# A helical minibinder against a Cupriavidus transposase family protein

The surface this binder covers is mostly hydrophobic. It is formed by a helix near the target's N-terminus and a set of β-strands, with loops and a few charged side chains around the border. The target is a transposase family protein from Cupriavidus, and the sequence used here may be just one domain of it.

Target sequence: MRQVLGGIDRILARVGKRVASSDACGETITVEACSTVRAAPCPACRRWSNRLHGRYVRRLEERPMLEQRVVLAVEVRRFKCANAGCSRRTFAENIHA

Starting binder, 63 residues: QNQFIIDLKKIIEYYKKKLKYNKRRYEKLKKKGSPKAQEIKKIIKYLAIIYMLLKFILRLIQD

This is the structural model for those sequences.
């Protein structure tokens, strides 16, 4: 497990993410993922912001191939755009949110 | 960059095929009542986690 996840950890790090935990509860395996950096770039002006405006968890699920369900619980942070000239006042960090 | 996305898609397909293969193995062994079915179920669990994480990464870079 650890050796396989080692390669995945590197790939995740390239997109600013890491696995925070994994847990098996009943028929569901939940893998929690979060960001490795405190800031994110605005999708409109691309200026990085560290002004946190909120956070929530988005659950991503594929159809189970067995009785086990695997849910990826991704922390999504929202930020205030740091660029006063930007058309966006707030934005979510990029996870297709 | 584009090559990274191409390579990632190939890796995702590889794990998708391994999941399908191991699901068929599991069902055959479960039907026979073989205790090896539980070992295969563990393999499927790990492959499913890897598959989900890889698809998540792809979604992040294609957005």
């Amino acid at each position: 497990m650890r050796q396989v996840l080692g390669g995945i950890d590197r790939i995740l790090a390239r997109v600013g993410k890491r696995v925070a935990s994994s847990d098996a509860c009943g028929e569901t395996i939940t893998v929690e993922a979060c960001s490795t950096v405190r800031a994110a770039p605005c999708p409109a002006c691309r200026r990085w912001s560290n002004r946190l405006h909120g956070r929530y968890v988005r659950r991503l699920e594929e159809r189970p191939m067995l009785e086990q369900r695997v849910v990826l619980a991704v922390e999504v942070r929202r930020f205030k755009c740091a660029n006063a000239g930007c058309s966006r006042r707030t934005f979510a960090e990029n996870i297709h949110a | 960059q584009n090559q990274f996305i191409i390579d990632l898609k190939k890796i995702i397909e590889y794990y998708k095929k391994k999941l399908k293969y191991n699901k068929r193995r599991y069902e055959k062994l479960k039907k026979k009542g073989s205790p090896k079915a539980q070992e295969i179920k563990k393999i499927i669990k790990y492959l499913a986690i890897i598959y989900m994480l890889l698809k998540f990464i792809l979604r992040l870079i294609q957005d």

Helix 2 of the binder supplies most of the starting interface, laying I49, I50, M52, L53, L54, F56 and I57 against the target's helix and strands. Helix 1 reaches the target's R14 and the loop around its M65.

All structures here are computed, and every verdict on binding is a prediction from a modelled interface, with nothing measured. Each variant makes one substitution in the template, meaning the best design so far, and is compared with it.

## The rim of the interface

K20R, in helix 1, is predicted to be tolerated, with no real gain or loss. The lysine has no stable contact with the target, and the arginine only grazes the target's M65. The binder's K41 loses its salt bridge to the target's E67 in this model, at no apparent cost. The template keeps its lysine.

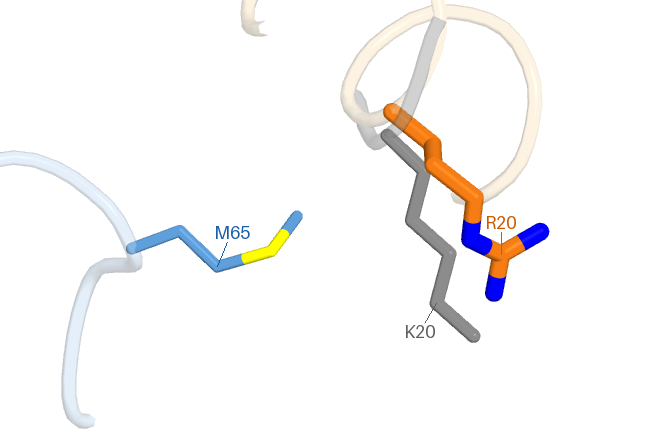
K20R beside the target's M65, with the old side chain in gray, the new one in orange and the target's residues in blue. Dashes in these pictures mark polar contacts in a single prediction; the text follows the consensus of the predictions, so the two can differ.

The prediction for Y46V, in helix 2, is also neutral. Tyrosine and valine both rest against the target's M1, so this contact seems to need neither an aromatic ring nor a hydroxyl group. The substitution is not kept.

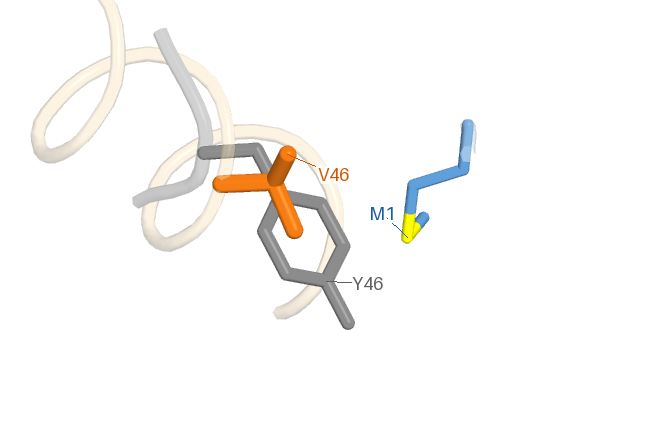
Y46V with the target's M1.

At the binder's C-terminus, D63A is predicted to make little difference. Alanine lies against the target's H96 just as aspartate does, which suggests that the acidic side chain adds little here. The starting design remains the template.

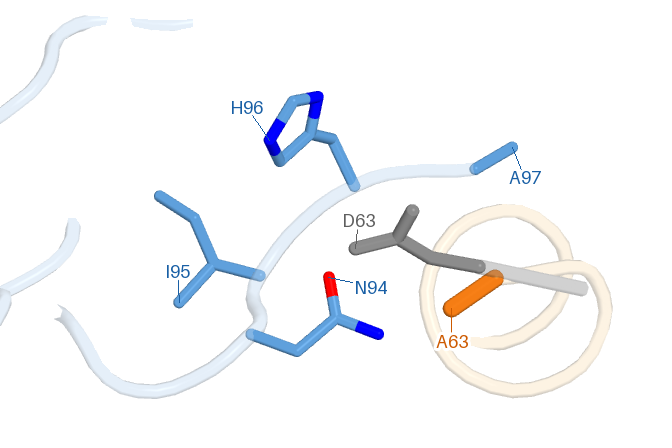
D63A near the target's N94, I95, H96 and A97.

## The middle of helix 2

A48M is predicted to be advantageous. Alanine scarcely reaches the target's V70, whereas methionine extends to pack against the target's M65, Q68 and V70. A longer nonpolar side chain probably covers surface that the methyl group leaves open. Nearby, the binder's K41 switches its salt bridge from the target's E67 to the target's E27 and settles against L66 in the target's loop. This variant becomes the template.

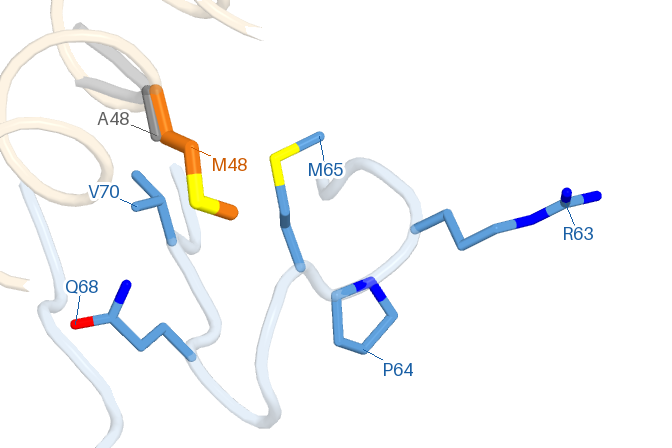
A48M among the target's R63, P64, M65, Q68 and V70.

One turn further along, M52V is expected to be tolerated. Methionine spreads over the target's E61, E62, V70, V71 and L72, and the shorter valine still meets E62, V70 and L72. That remaining hydrophobic contact may be enough, but it brings no improvement, and M52 stays.

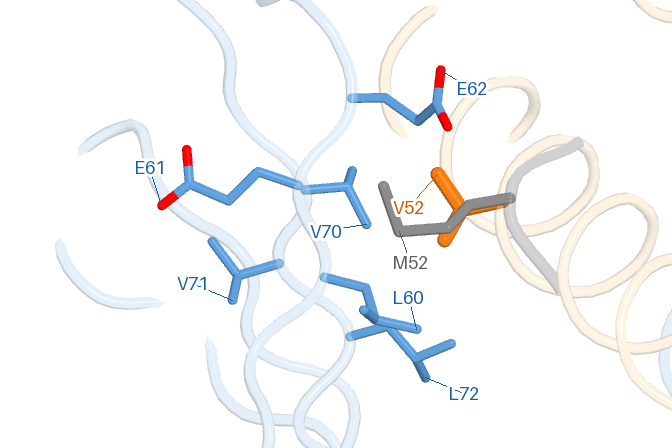
M52V against the target's L60, E61, E62, V70, V71 and L72.

With M48L, predicted binding is essentially unchanged. Leucine holds on to the target's M65 but gives up Q68 and V70. Since methionine outperforms alanine and leucine matches methionine, the useful feature is probably a hydrophobic side chain large enough to reach M65. The template retains M48.

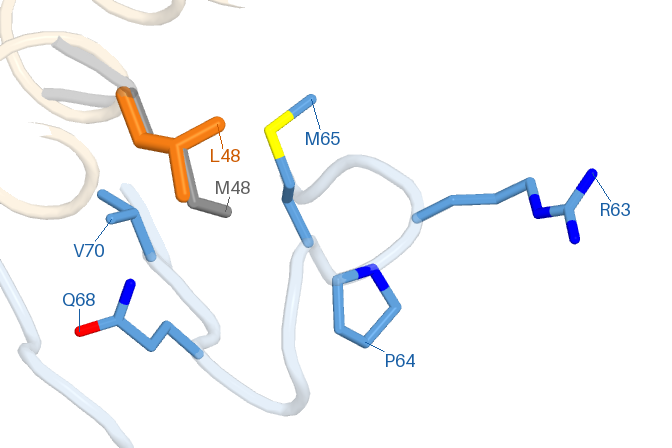
M48L with the target's R63, P64, M65, Q68 and V70.

## Where the helices meet the target's loops

Y26F, in helix 1, is predicted to be tolerated. Both rings lie against the target's L66, and the hydroxyl that distinguishes tyrosine appears dispensable. With nothing gained, Y26 remains.

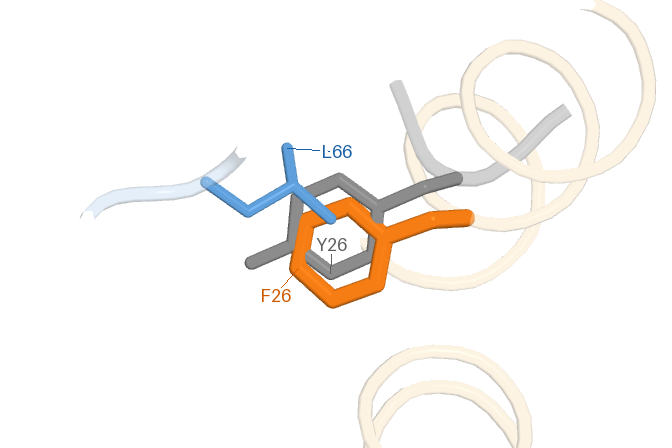
Y26F next to the target's L66.

Late in helix 2, R59H has no appreciable predicted effect. Arginine brushes the target's L60, while histidine brushes the target's H96 and A97. Neither is closely engaged in these models, which may be why the exchange matters so little. It is not carried forward.

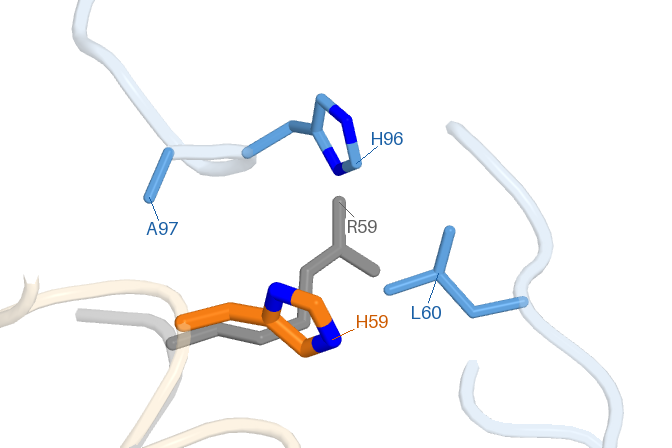
R59H near the target's L60, H96 and A97.

Y26D is predicted to be damaging. Tyrosine covers the target's L66, but aspartate finds no steady partner. The binder's K41 also loses its contact with L66 and its salt bridge to the target's E27, and new backbone hydrogen bonds elsewhere do not make up the difference. Given that phenylalanine works here, the likely requirement is a nonpolar surface against L66, which a short, charged side chain cannot offer. The template keeps Y26.

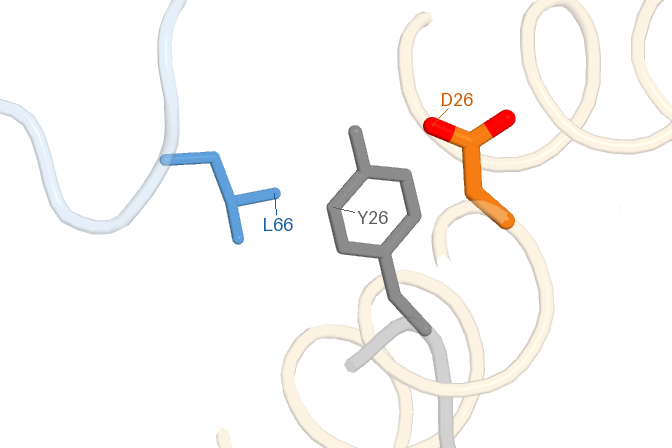
Y26D and the target's L66.

## Along the target's helix and its L66 loop

For I57A, in helix 2, the predicted effect is advantageous. Isoleucine packs against I11, L12 and V15 of the target's helix, and alanine only just reaches them. Elsewhere, the binder's L8 gains contact with the target's I11, and the binder's L53 shifts from the target's L72 to its V19.

Reduced packing does not by itself explain a gain. One possibility is that the branched isoleucine crowds the target's helix, and that alanine, which also favors helical structure, lets the two surfaces settle together. I57A joins A48M in the template.

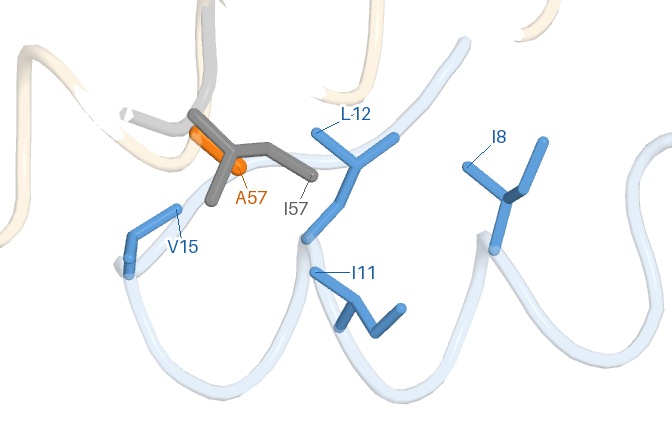
I57A facing the target's I8, I11, L12 and V15.

Replacing the binder's E27 in helix 1, as E27L, is predicted to be neutral. Glutamate skims the target's L66, and leucine makes no lasting contact at all. A hydrophobic residue presumably helps little where it has no target surface to cover, and the template is unchanged.

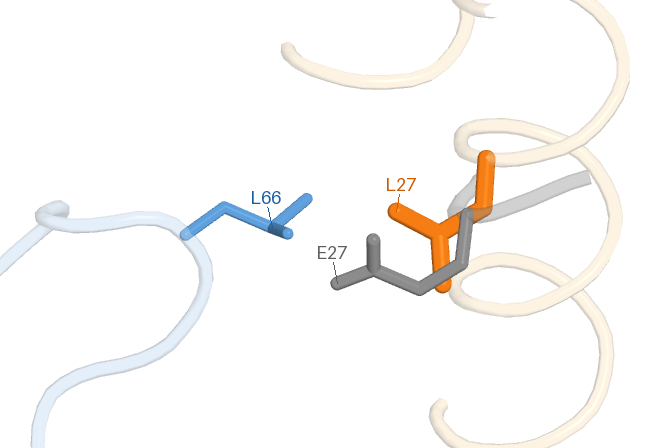
The binder's E27L near the target's L66.

K41R, early in helix 2, is expected to be tolerated. Arginine preserves the salt bridge to the target's E27, along with the packing and backbone hydrogen bond to the target's Q68. It replaces lysine's packing on the target's L66 with a hydrogen bond to that residue's backbone. The two long, positive side chains seem interchangeable, and K41 stays.

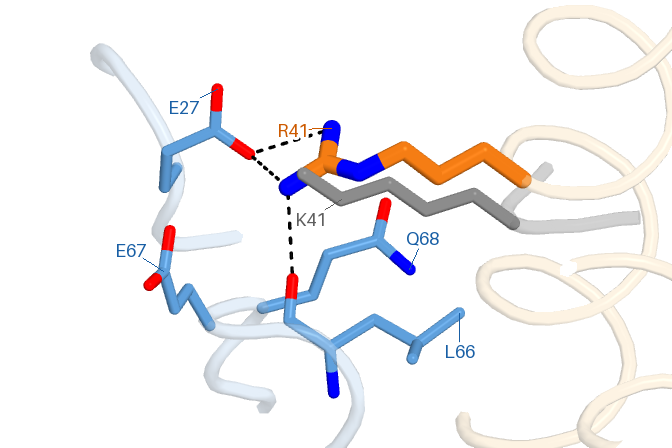
K41R with the target's E27, L66, E67 and Q68.

## The later turns of helix 2

L60W is predicted to be damaging. The binder's leucine sits against the target's V15, K17 and I95. Tryptophan keeps V15 and K17, hydrogen bonds to the backbone of V15, and reaches the target's E93 and N94 in place of I95. Meanwhile, the binder's F56 loses contact with the target's L60. The bulky indole may disturb the packing around it by more than its new contacts are worth. The variant is set aside.

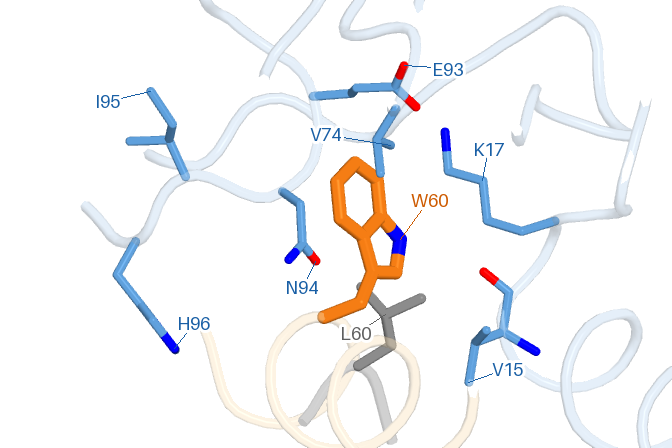
The binder's L60W among the target's V15, K17, V74 and E93 through H96.

A damaging effect is also predicted for L54K. Leucine lies across I8 and I11 of the target's helix. Lysine keeps only I8, and the binder's I50 loses its own contact with that residue. Bringing a charged group up to these isoleucines probably carries a cost in lost hydration, with no acidic partner to repay it. L54 is retained.

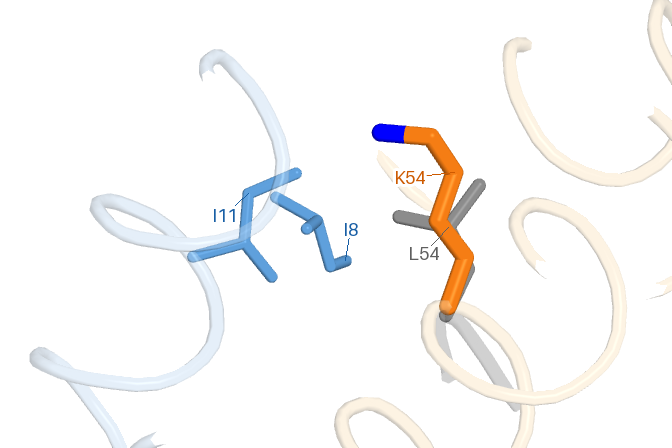
L54K against the target's I8 and I11.

L53F is predicted to be severely damaging. Leucine fits between the target's helix and strands, touching its I8 and V19. Phenylalanine meets those residues and also the target's L5, L12, V31 and L72, while the binder's M52 slips off the target's V71. The contacts alone do not account for so large a loss. A plausible reading is that the rigid ring is too big for this enclosed site, so that its extra neighbors reflect crowding. The template keeps L53.

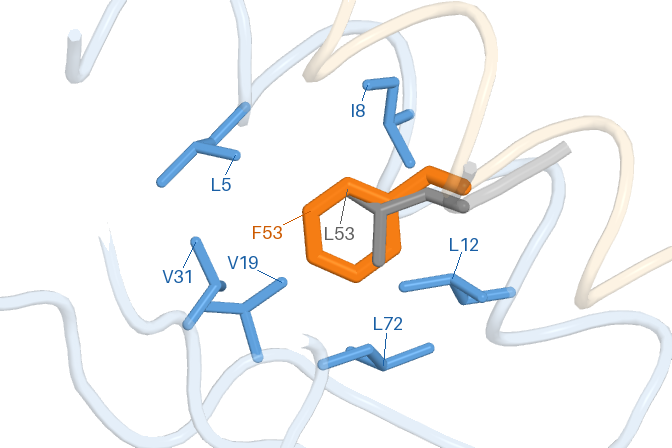
L53F surrounded by the target's L5, I8, L12, V19, V31 and L72.

L60Q, in the binder, is predicted to be advantageous. Glutamine keeps leucine's contact with the target's V15 but leaves K17 and I95 for the target's H96, packing against it and hydrogen bonding to its backbone. The binder's F56 picks up the target's I95, and the binder's R59 forms a hydrogen bond to the backbone of the target's A97.

Tryptophan also makes a backbone hydrogen bond from this position, so such a bond is not sufficient in itself. The benefit more likely comes from a slender polar side chain that engages the target's C-terminal loop while leaving room for its neighbors. L60Q enters the template.

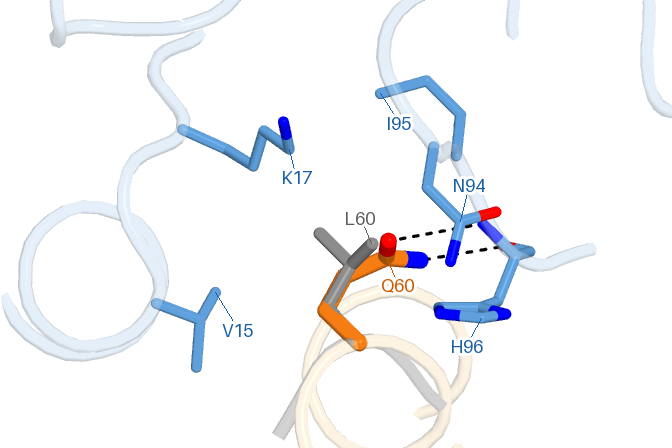
The binder's L60Q with the target's V15, K17, N94, I95 and H96.

## The binder's tail and flanks

D63Q is predicted to be tolerated. In the current template, aspartate both packs against the target's H96 and hydrogen bonds to it, whereas glutamine only packs. Together with the earlier alanine variant, this suggests that the terminal side chain contributes little. D63 stays in place.

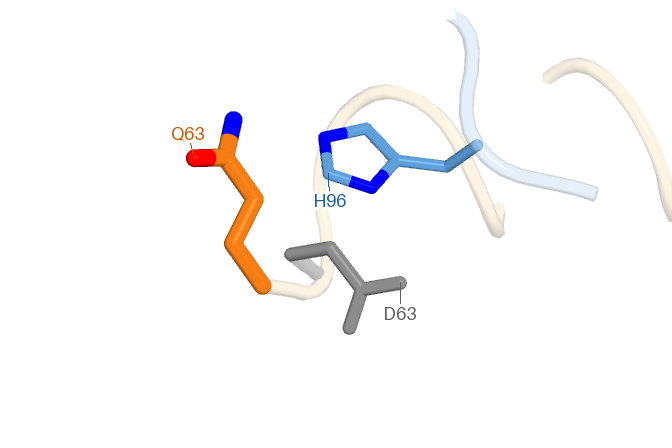
D63Q beside the target's H96.

In helix 1, K23A leaves predicted binding about where it was. Although this lysine hydrogen bonds to the backbone of the target's M65 in the starting design, it now only grazes the target's M65 and L66. Alanine still grazes M65, so little is lost, and the template is unchanged.

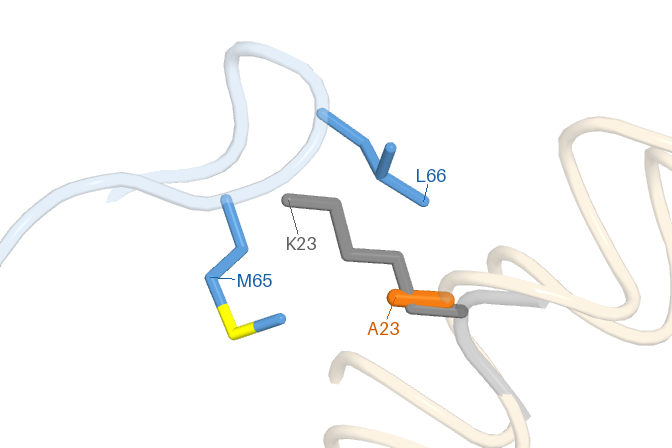
K23A near the target's M65 and L66.

I43K, in helix 2, is expected to be neutral as well. Neither side chain makes steady contact with the target, which probably explains why a charge is accepted here but not at position 54. The salt bridge from the binder's K41 to the target's E27 disappears without an evident penalty. The template keeps I43.

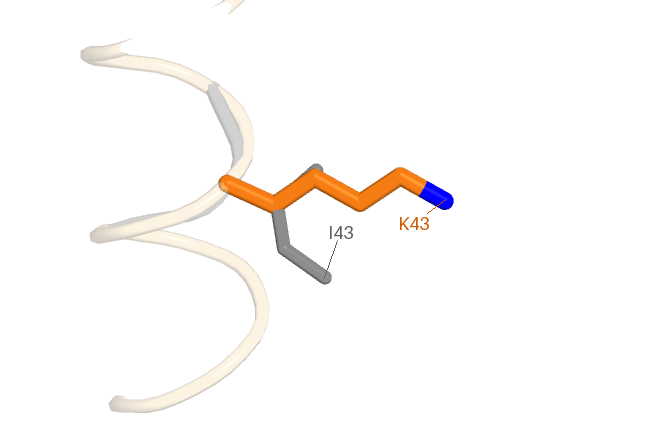
I43K, with no target residue close enough to be drawn.

## What the target wants from a binder

The best design combines A48M, I57A and L60Q. It is predicted to bind far better than the starting design, and its interface is modelled with confidence.

Final sequence: QNQFIIDLKKIIEYYKKKLKYNKRRYEKLKKKGSPKAQEIKKIIKYLMIIYMLLKFALRQIQD

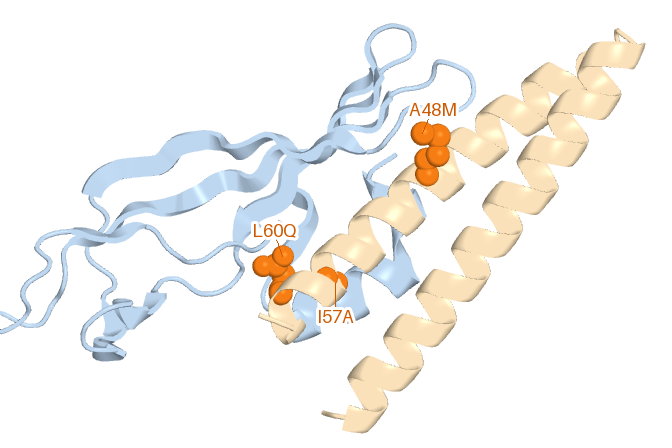
The whole final complex, with the target in pale blue, the binder in pale orange and the side chains that differ from the start as orange spheres.

The predictions favor a hydrophobic face on helix 2 whose side chains are sized to their sites. Binder position 48 does best with methionine or leucine reaching the target's M65, and position 52 accepts methionine or valine over the target's strands. Leucine suits positions 53 and 54 against the target's I8, while position 57 prefers a small alanine facing the target's helix. The binder's I49, I50 and F56 complete this face in the model, though no variant tests them.

Around that core, the predictions favor an aromatic ring at binder position 26 to cover the target's L66, and glutamine at position 60 to engage the backbone of the target's H96. Position 41 accepts lysine or arginine, and positions 20, 23, 27, 43, 46, 59 and 63 are indifferent to the substitutions tried.

The changes the predictions disfavor are charges placed against the target's hydrophobic side chains, as with aspartate at binder position 26 and lysine at 54, and large rings in place of leucine, as with tryptophan at 60 and, above all, phenylalanine at 53.